Researcher: How does a nanobody grip a site where charged side chains lie among nonpolar and aromatic ones? This mostly helical site belongs to a bacterial DUF2200 domain-containing protein.

The target is: MAPHRIFGMTFASIYPHYVAKVERKGHTVEELHTVITWLTGYDEAGIAQTLADERTMEDFFAQAPAMNPHTGLITGVICGVRVEEIEDPLMQQIRWMDKLVDEVARGKKMTSILRAPAA

The starting binder is: EVQLLESGGGEVQPGGSLRLSCAASGFSVSVYGMSWYRQAPGKQREWVSTIAIDGVTFYAESVKGRFTISRDNAKNTLYLQMSSLRAEDTAVYYCAAADPLDTLYNPEYRGDPEYWGQGTLVTVKP

Here is the predicted structure of the unmutated complex.
Amino acid sequence: MAPHRIFGMTFASIYPHYVAKVERKGHTVEELHTVITWLTGYDEAGIAQTLADERTMEDFFAQAPAMNPHTGLITGVICGVRVEEIEDPLMQQIRWMDKLVDEVARGKKMTSILRAPAA
Amino acid sequence: EVQLLESGGGEVQPGGSLRLSCAASGFSVSVYGMSWYRQAPGKQREWVSTIAIDGVTFYAESVKGRFTISRDNAKNTLYLQMSSLRAEDTAVYYCAAADPLDTLYNPEYRGDPEYWGQGTLVTVKP
Repeated sequence: MAPHRIFGMTFASIYPHYVAKVERKGHTVEELHTVITWLTGYDEAGIAQTLADERTMEDFFAQAPAMNPHTGLITGVICGVRVEEIEDPLMQQIRWMDKLVDEVARGKKMTSILRAPAA
Repeated sequence: EVQLLESGGGEVQPGGSLRLSCAASGFSVSVYGMSWYRQAPGKQREWVSTIAIDGVTFYAESVKGRFTISRDNAKNTLYLQMSSLRAEDTAVYYCAAADPLDTLYNPEYRGDPEYWGQGTLVTVKP
């Protein structure tokens, strides 16, 4: 039950790696922020605040304004792990974000990335 | 353009030491999960060691205690210090760079690095 070391790392220390990941594949910070906002409810000012106050990854998700109700539709493999099978709730939230960011970097359509129930 | 160039391979007696270097260009070694892999003739490429972006190091059981991974961010270079070399360490050694978060979140993950070097041959002679 030991907490993973990522839980105590700041979102500010992780964020530049997300930016670099999407940008080296020709995608934008705007696309990155779109998926962060969809997942967590942080708007642009909120994202800026989470970077400035250097909150931890744990606090980032605990203080999220509105976790998306369709996160259960986020499935698939990231880093050798199926996100829907993760038991630790905080690790799952982190991996949801990782999965969405990876999909931006891979050029998946935003309408597919932002999960919604079938119409 | 990203390049990884390994050097420092050569012939060594059993019990000897070698230091491998991997010079990176086109990116900073501090922002990737950096790894060494090796491939002996007729065998599959196998993971040897990783240094994550936060500096934490991981080793395959077969090399633990004998090999040390490190990096020099100012020189943009990854190193593998090899000691107590054995015949089974004979292989081509490859430097690899992977998504930094893959190695940080799941240190046992040995997935698909984005970039590979060309390799440097290490031969442990009788």

Modeller: The structures and binding effects here are all computed estimates, not measurements. Numbering is sequential along each chain, with no antibody scheme. Each binder mutant is compared with the reference, the best design so far.

Researcher: Is the mutant with methionine in place of Leu101, in CDR3, the better binder?

Modeller: No, it is predicted to be comparable, so leucine stays. Leucine rests against the target's Ile14, His17 and Tyr18. Methionine keeps Ile14 and Tyr18, apparently an adequate nonpolar substitute.

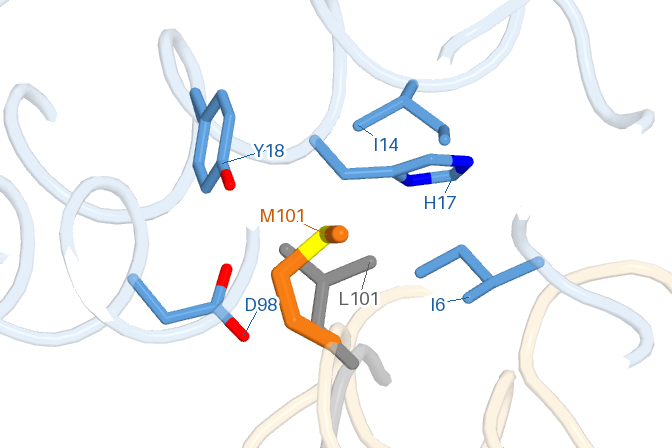
Methionine (orange) in place of Leu101 (gray), with target residues including Ile14, His17 and Tyr18 (blue). Here and below, any dashes link polar atoms that lie close in one sampled model; the text counts only contacts that most of the models share.

Researcher: Tighter or looser binding with glycine in place of Asp99, in CDR3?

Modeller: Much looser, by prediction. Aspartate forms a salt bridge with the target's Lys21, and the mutant has no reliable bound pose. Lost charge pairing or a floppier loop could be responsible.

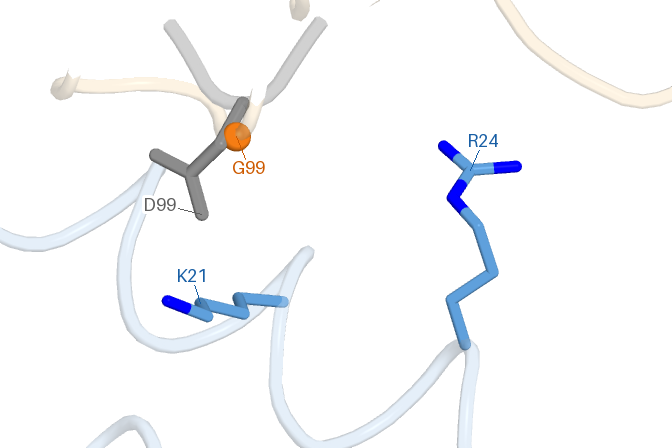
Glycine in place of Asp99, with target Lys21 and Arg24.

Researcher: Should tryptophan in place of Glu114, in CDR3, worsen binding?

Modeller: No, this mutant is expected to bind far better, and becomes the reference. Salt bridges to the target's Arg24 and Lys25 give way to packing against Lys21 and Arg24, whose long carbon stems plausibly suit a broad ring. Arg24 also switches its hydrogen bond from binder Tyr32 to Tyr115.

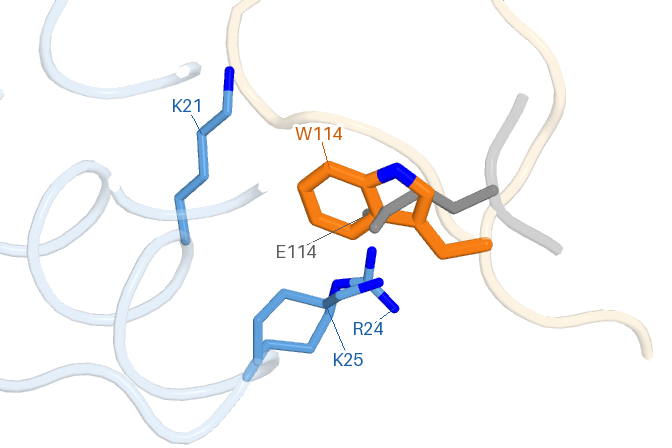
Tryptophan in place of Glu114, with target Lys21, Arg24 and Lys25.

Researcher: In what direction, if any, would arginine in place of the binder's Asp102 move binding?

Modeller: Downward, in the prediction. This CDR3 aspartate only grazes the target's Cys79. Arginine makes fuller contact, but binder Tyr105 loses its backbone hydrogen bond to target His4 and its contact with Ile94, which may outweigh the gain.

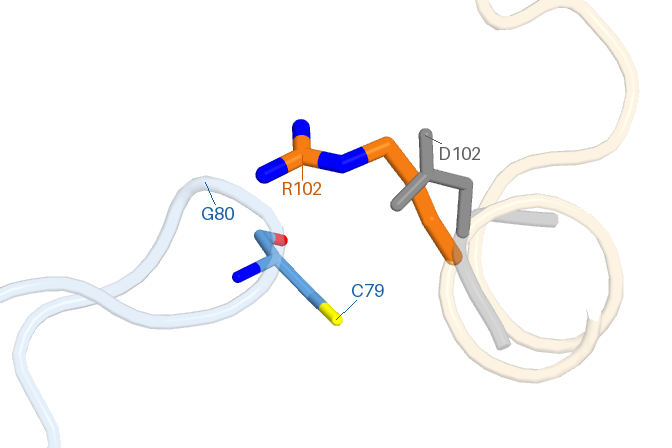
Arginine in place of binder Asp102, with target Cys79 and Gly80.

Researcher: Does binding go down with asparagine in place of Ile53, in CDR2?

Modeller: Yes, predicted binding falls sharply. Isoleucine lies against the target's His17, and asparagine yields no convincing complex. A polar amide may replace that nonpolar contact poorly.

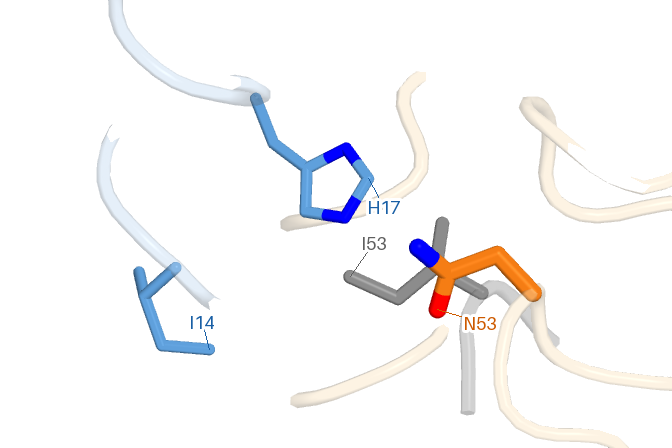
Asparagine in place of Ile53, with target Ile14 and His17.

Researcher: Does histidine in place of Ile53 make a better binder?

Modeller: No, it is predicted to be far worse, again without a dependable pose. Together, the two mutants suggest that the target's His17 prefers an aliphatic neighbour here.

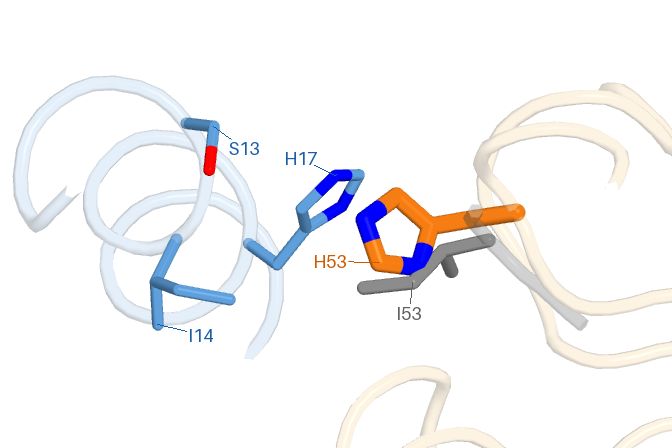
Histidine in place of Ile53, with target Ser13, Ile14 and His17.

Researcher: Tighter or looser with leucine in place of Pro100, in CDR3?

Modeller: Looser, as modelled. Both residues touch the target's His17, but binder Ile53 loses its contact there. Proline's rigidity may help organize this patch.

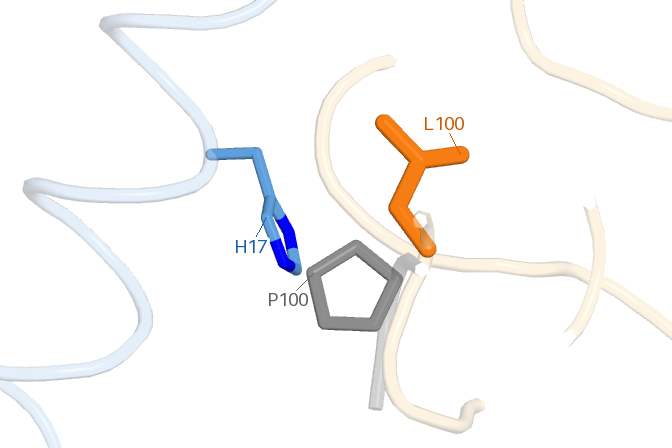
Leucine in place of Pro100, with target His17.

Researcher: Should the mutant with alanine in place of Tyr32, in CDR1, bind worse than the reference?

Modeller: Yes, weaker binding is expected. Tyrosine only brushes the target's Ala20 and Arg24, and alanine makes no lasting contact. So small a loss does not clearly explain the result.

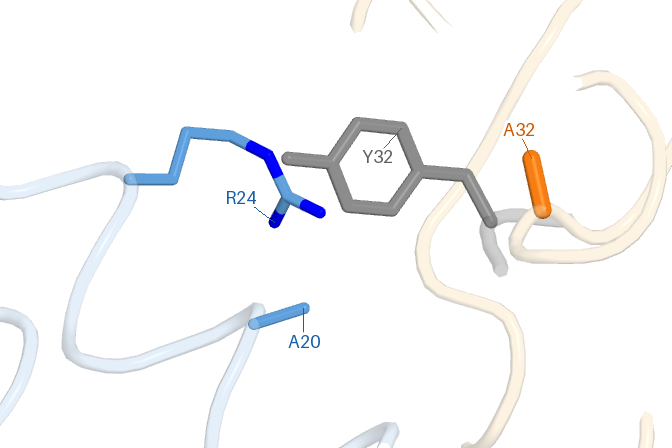
Alanine in place of Tyr32, with target Ala20 and Arg24.

Researcher: Which way, if any, would isoleucine in place of Leu104, in CDR3, move binding?

Modeller: Downward, by prediction. Isoleucine keeps contact with the target's Ile6 and Met9 and a backbone hydrogen bond to His4, but loses the one to Arg5. Branching nearer the backbone may fit less well.

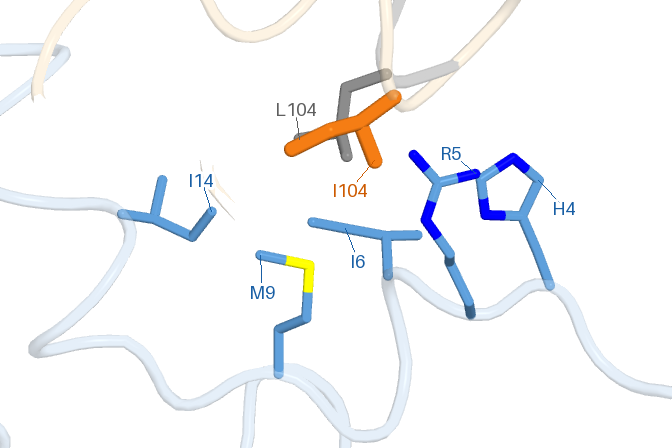
Isoleucine in place of Leu104, with target His4, Arg5, Ile6 and Met9.

Researcher: Does binding drop with asparagine in place of Tyr109, in CDR3?

Modeller: No, computed binding rises, and this becomes the reference. Tyrosine leans on the target's loop at Cys79 and Gly80, whereas asparagine has no persistent contact. The benefit may be indirect: binder Asp102 and Tyr105 now settle against Cys79, and binder Asn106 hydrogen-bonds to its backbone.

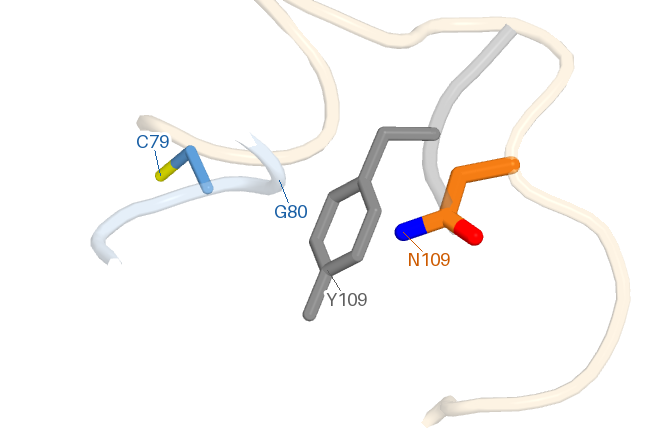
Asparagine in place of Tyr109, with target Cys79 and Gly80.

Researcher: Is the binder better with aspartate in place of Leu104?

Modeller: No, it is predicted to be far worse, with no trustworthy pose. Leucine sits against the target's Ile6 and Met9, nonpolar neighbours unlikely to compensate a carboxylate for losing water.

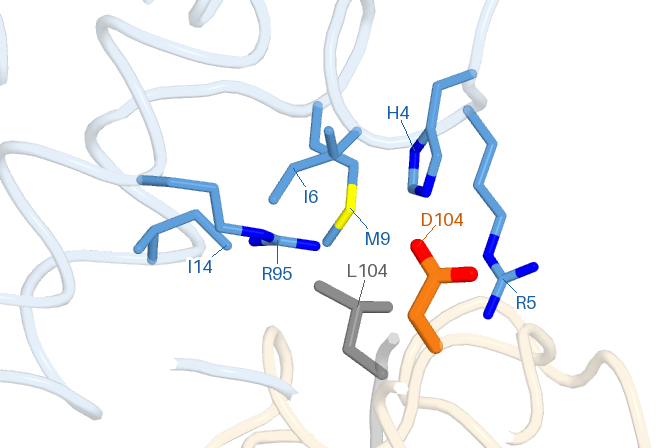
Aspartate in place of Leu104, with target Arg5, Ile6 and Met9.

Researcher: Tighter or looser with isoleucine in place of Leu104, now that the binder carries Asn109?

Modeller: Much looser, as computed. Both side chains touch the target's Ile6 and Met9, though binder Tyr105 loses contact with target His4. Shape may again matter, but the contacts hardly explain so large a drop.

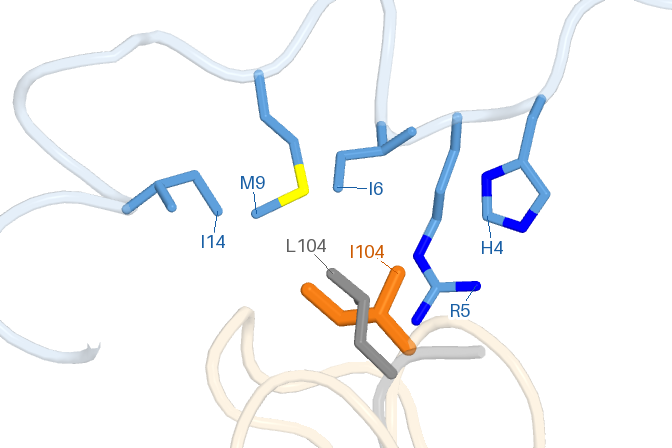
Isoleucine in place of Leu104, with target His4, Ile6 and Met9.

Researcher: Should phenylalanine in place of Leu101 weaken binding?

Modeller: No, it is expected to strengthen it, and joins the reference. Leucine at this stage contacts only the target's Tyr18, while phenylalanine also reaches Ile14, His17 and Lys21. The ring probably covers this helical face more fully than leucine or methionine.

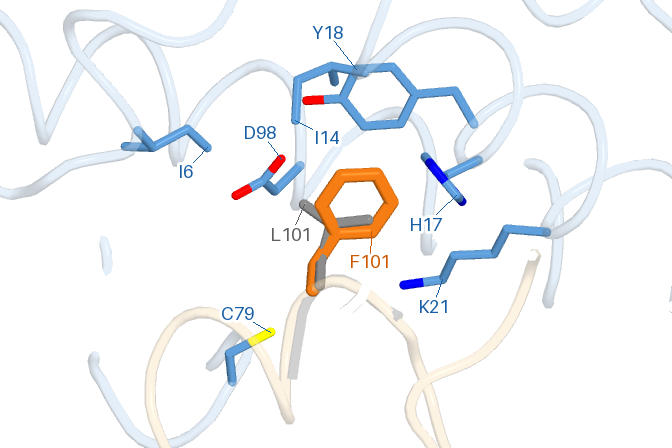
Phenylalanine in place of Leu101, with target Ile14, His17, Tyr18 and Lys21.

Researcher: In what direction, if any, does restoring glutamate in place of Trp114 move binding?

Modeller: Steeply downward, in the prediction. Salt bridges to the target's Arg24 and Lys25 return, but tryptophan's packing against Arg24 goes, and binder Phe101 loses target Lys21. Packing appears more valuable here than charge pairing.

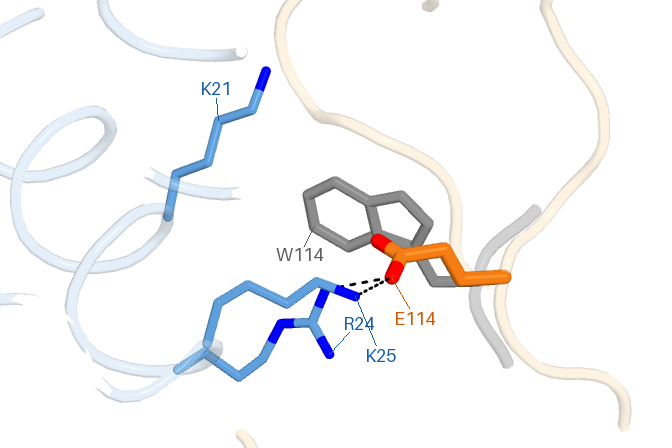
Glutamate in place of Trp114, with target Lys21, Arg24 and Lys25.

Researcher: Does binding go down with tyrosine in place of Trp114?

Modeller: Yes, modelled binding falls greatly. Tyrosine still lies against the target's Arg24 and even adds a hydrogen bond, while binder Val31 and Asp99 lose packing against target Ala20 and Lys21, respectively. Tryptophan's larger ring may seat this region better.

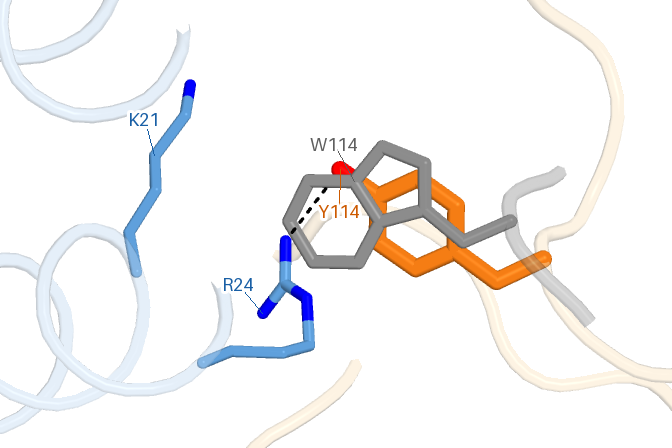
Tyrosine in place of Trp114, with target Lys21 and Arg24.

Researcher: Does tryptophan in place of Asp99 give a better binder?

Modeller: No, it is predicted to be far worse, and no credible complex emerges. Aspartate pairs with the target's Lys21, despite lying near the like charge of the target's Asp102. Both glycine and tryptophan remove that salt bridge, suggesting it matters.

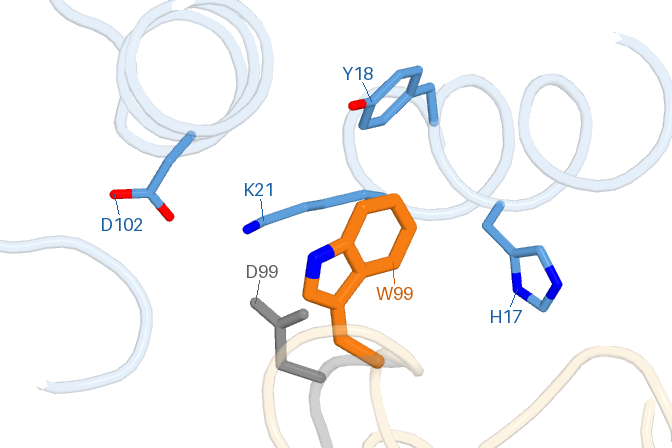
Tryptophan in place of Asp99, with target His17, Lys21 and Asp102.

Researcher: Tighter or looser with tryptophan in place of Asn106, in CDR3?

Modeller: Far looser, by prediction. Tryptophan retains a hydrogen bond to the backbone of the target's Cys79 and adds packing against Cys79 and Val81, so its contacts leave the loss unexplained.

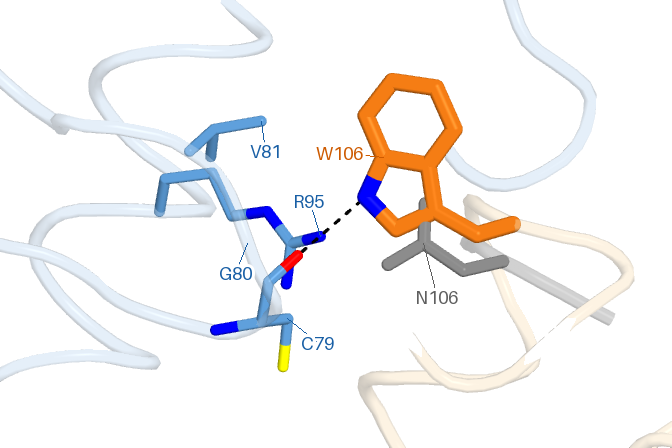
Tryptophan in place of Asn106, with target Cys79, Gly80 and Val81.

Researcher: Should the mutant with glutamate in place of Leu104 bind worse than the reference?

Modeller: Yes, far worse binding is expected. Leucine nestles against the target's His4, Ile6 and Met9, while the mutant cannot be placed with confidence. As with aspartate, negative charge seems ill-suited to this largely nonpolar patch.

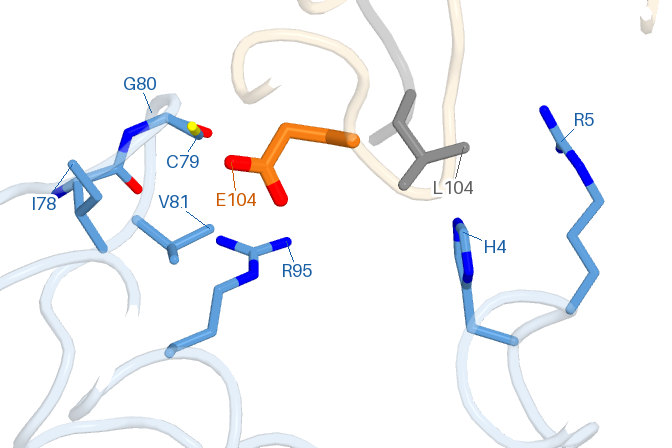
Glutamate in place of Leu104, overlaid on the earlier design's pose, with target His4, Arg5, Cys79 and Arg95.

Researcher: Which design is best overall?

Modeller: The one carrying Trp114, Asn109 and Phe101. It is predicted to bind far better than the starting nanobody, with a confidently modelled interface.

Its sequence is: EVQLLESGGGEVQPGGSLRLSCAASGFSVSVYGMSWYRQAPGKQREWVSTIAIDGVTFYAESVKGRFTISRDNAKNTLYLQMSSLRAEDTAVYYCAAADPFDTLYNPENRGDPWYWGQGTLVTVKP

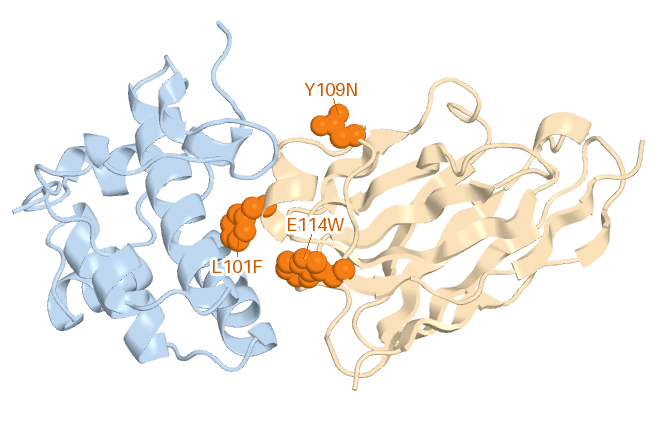
The final complex, with the target pale blue, the binder pale orange and the mutated side chains as orange spheres.

Researcher: What does this target want from a binder?

Modeller: The predictions favor an interface carried mainly by CDR3, with broad rings against the target's helix: Phe101 across Ile14, His17, Tyr18 and Lys21, and Trp114 on Arg24. They favor keeping binder Asp99 paired with target Lys21, nonpolar Ile53 and Pro100 beside target His17, and Leu104 against target Ile6 and Met9. Binder Tyr105 also makes extensive contacts, including a hydrogen bond to target Asp98, although no mutation tests it. Near the target's Cys79 loop, asparagine is preferred to the bulky rings compared at binder positions 106 and 109.

In the binder, the predictions argue against acidic residues or isoleucine at 104, polar residues at 53, arginine at 102, glutamate or tyrosine at 114, and trimming Tyr32 to alanine. An extra contact or salt bridge does not by itself mean tighter predicted binding.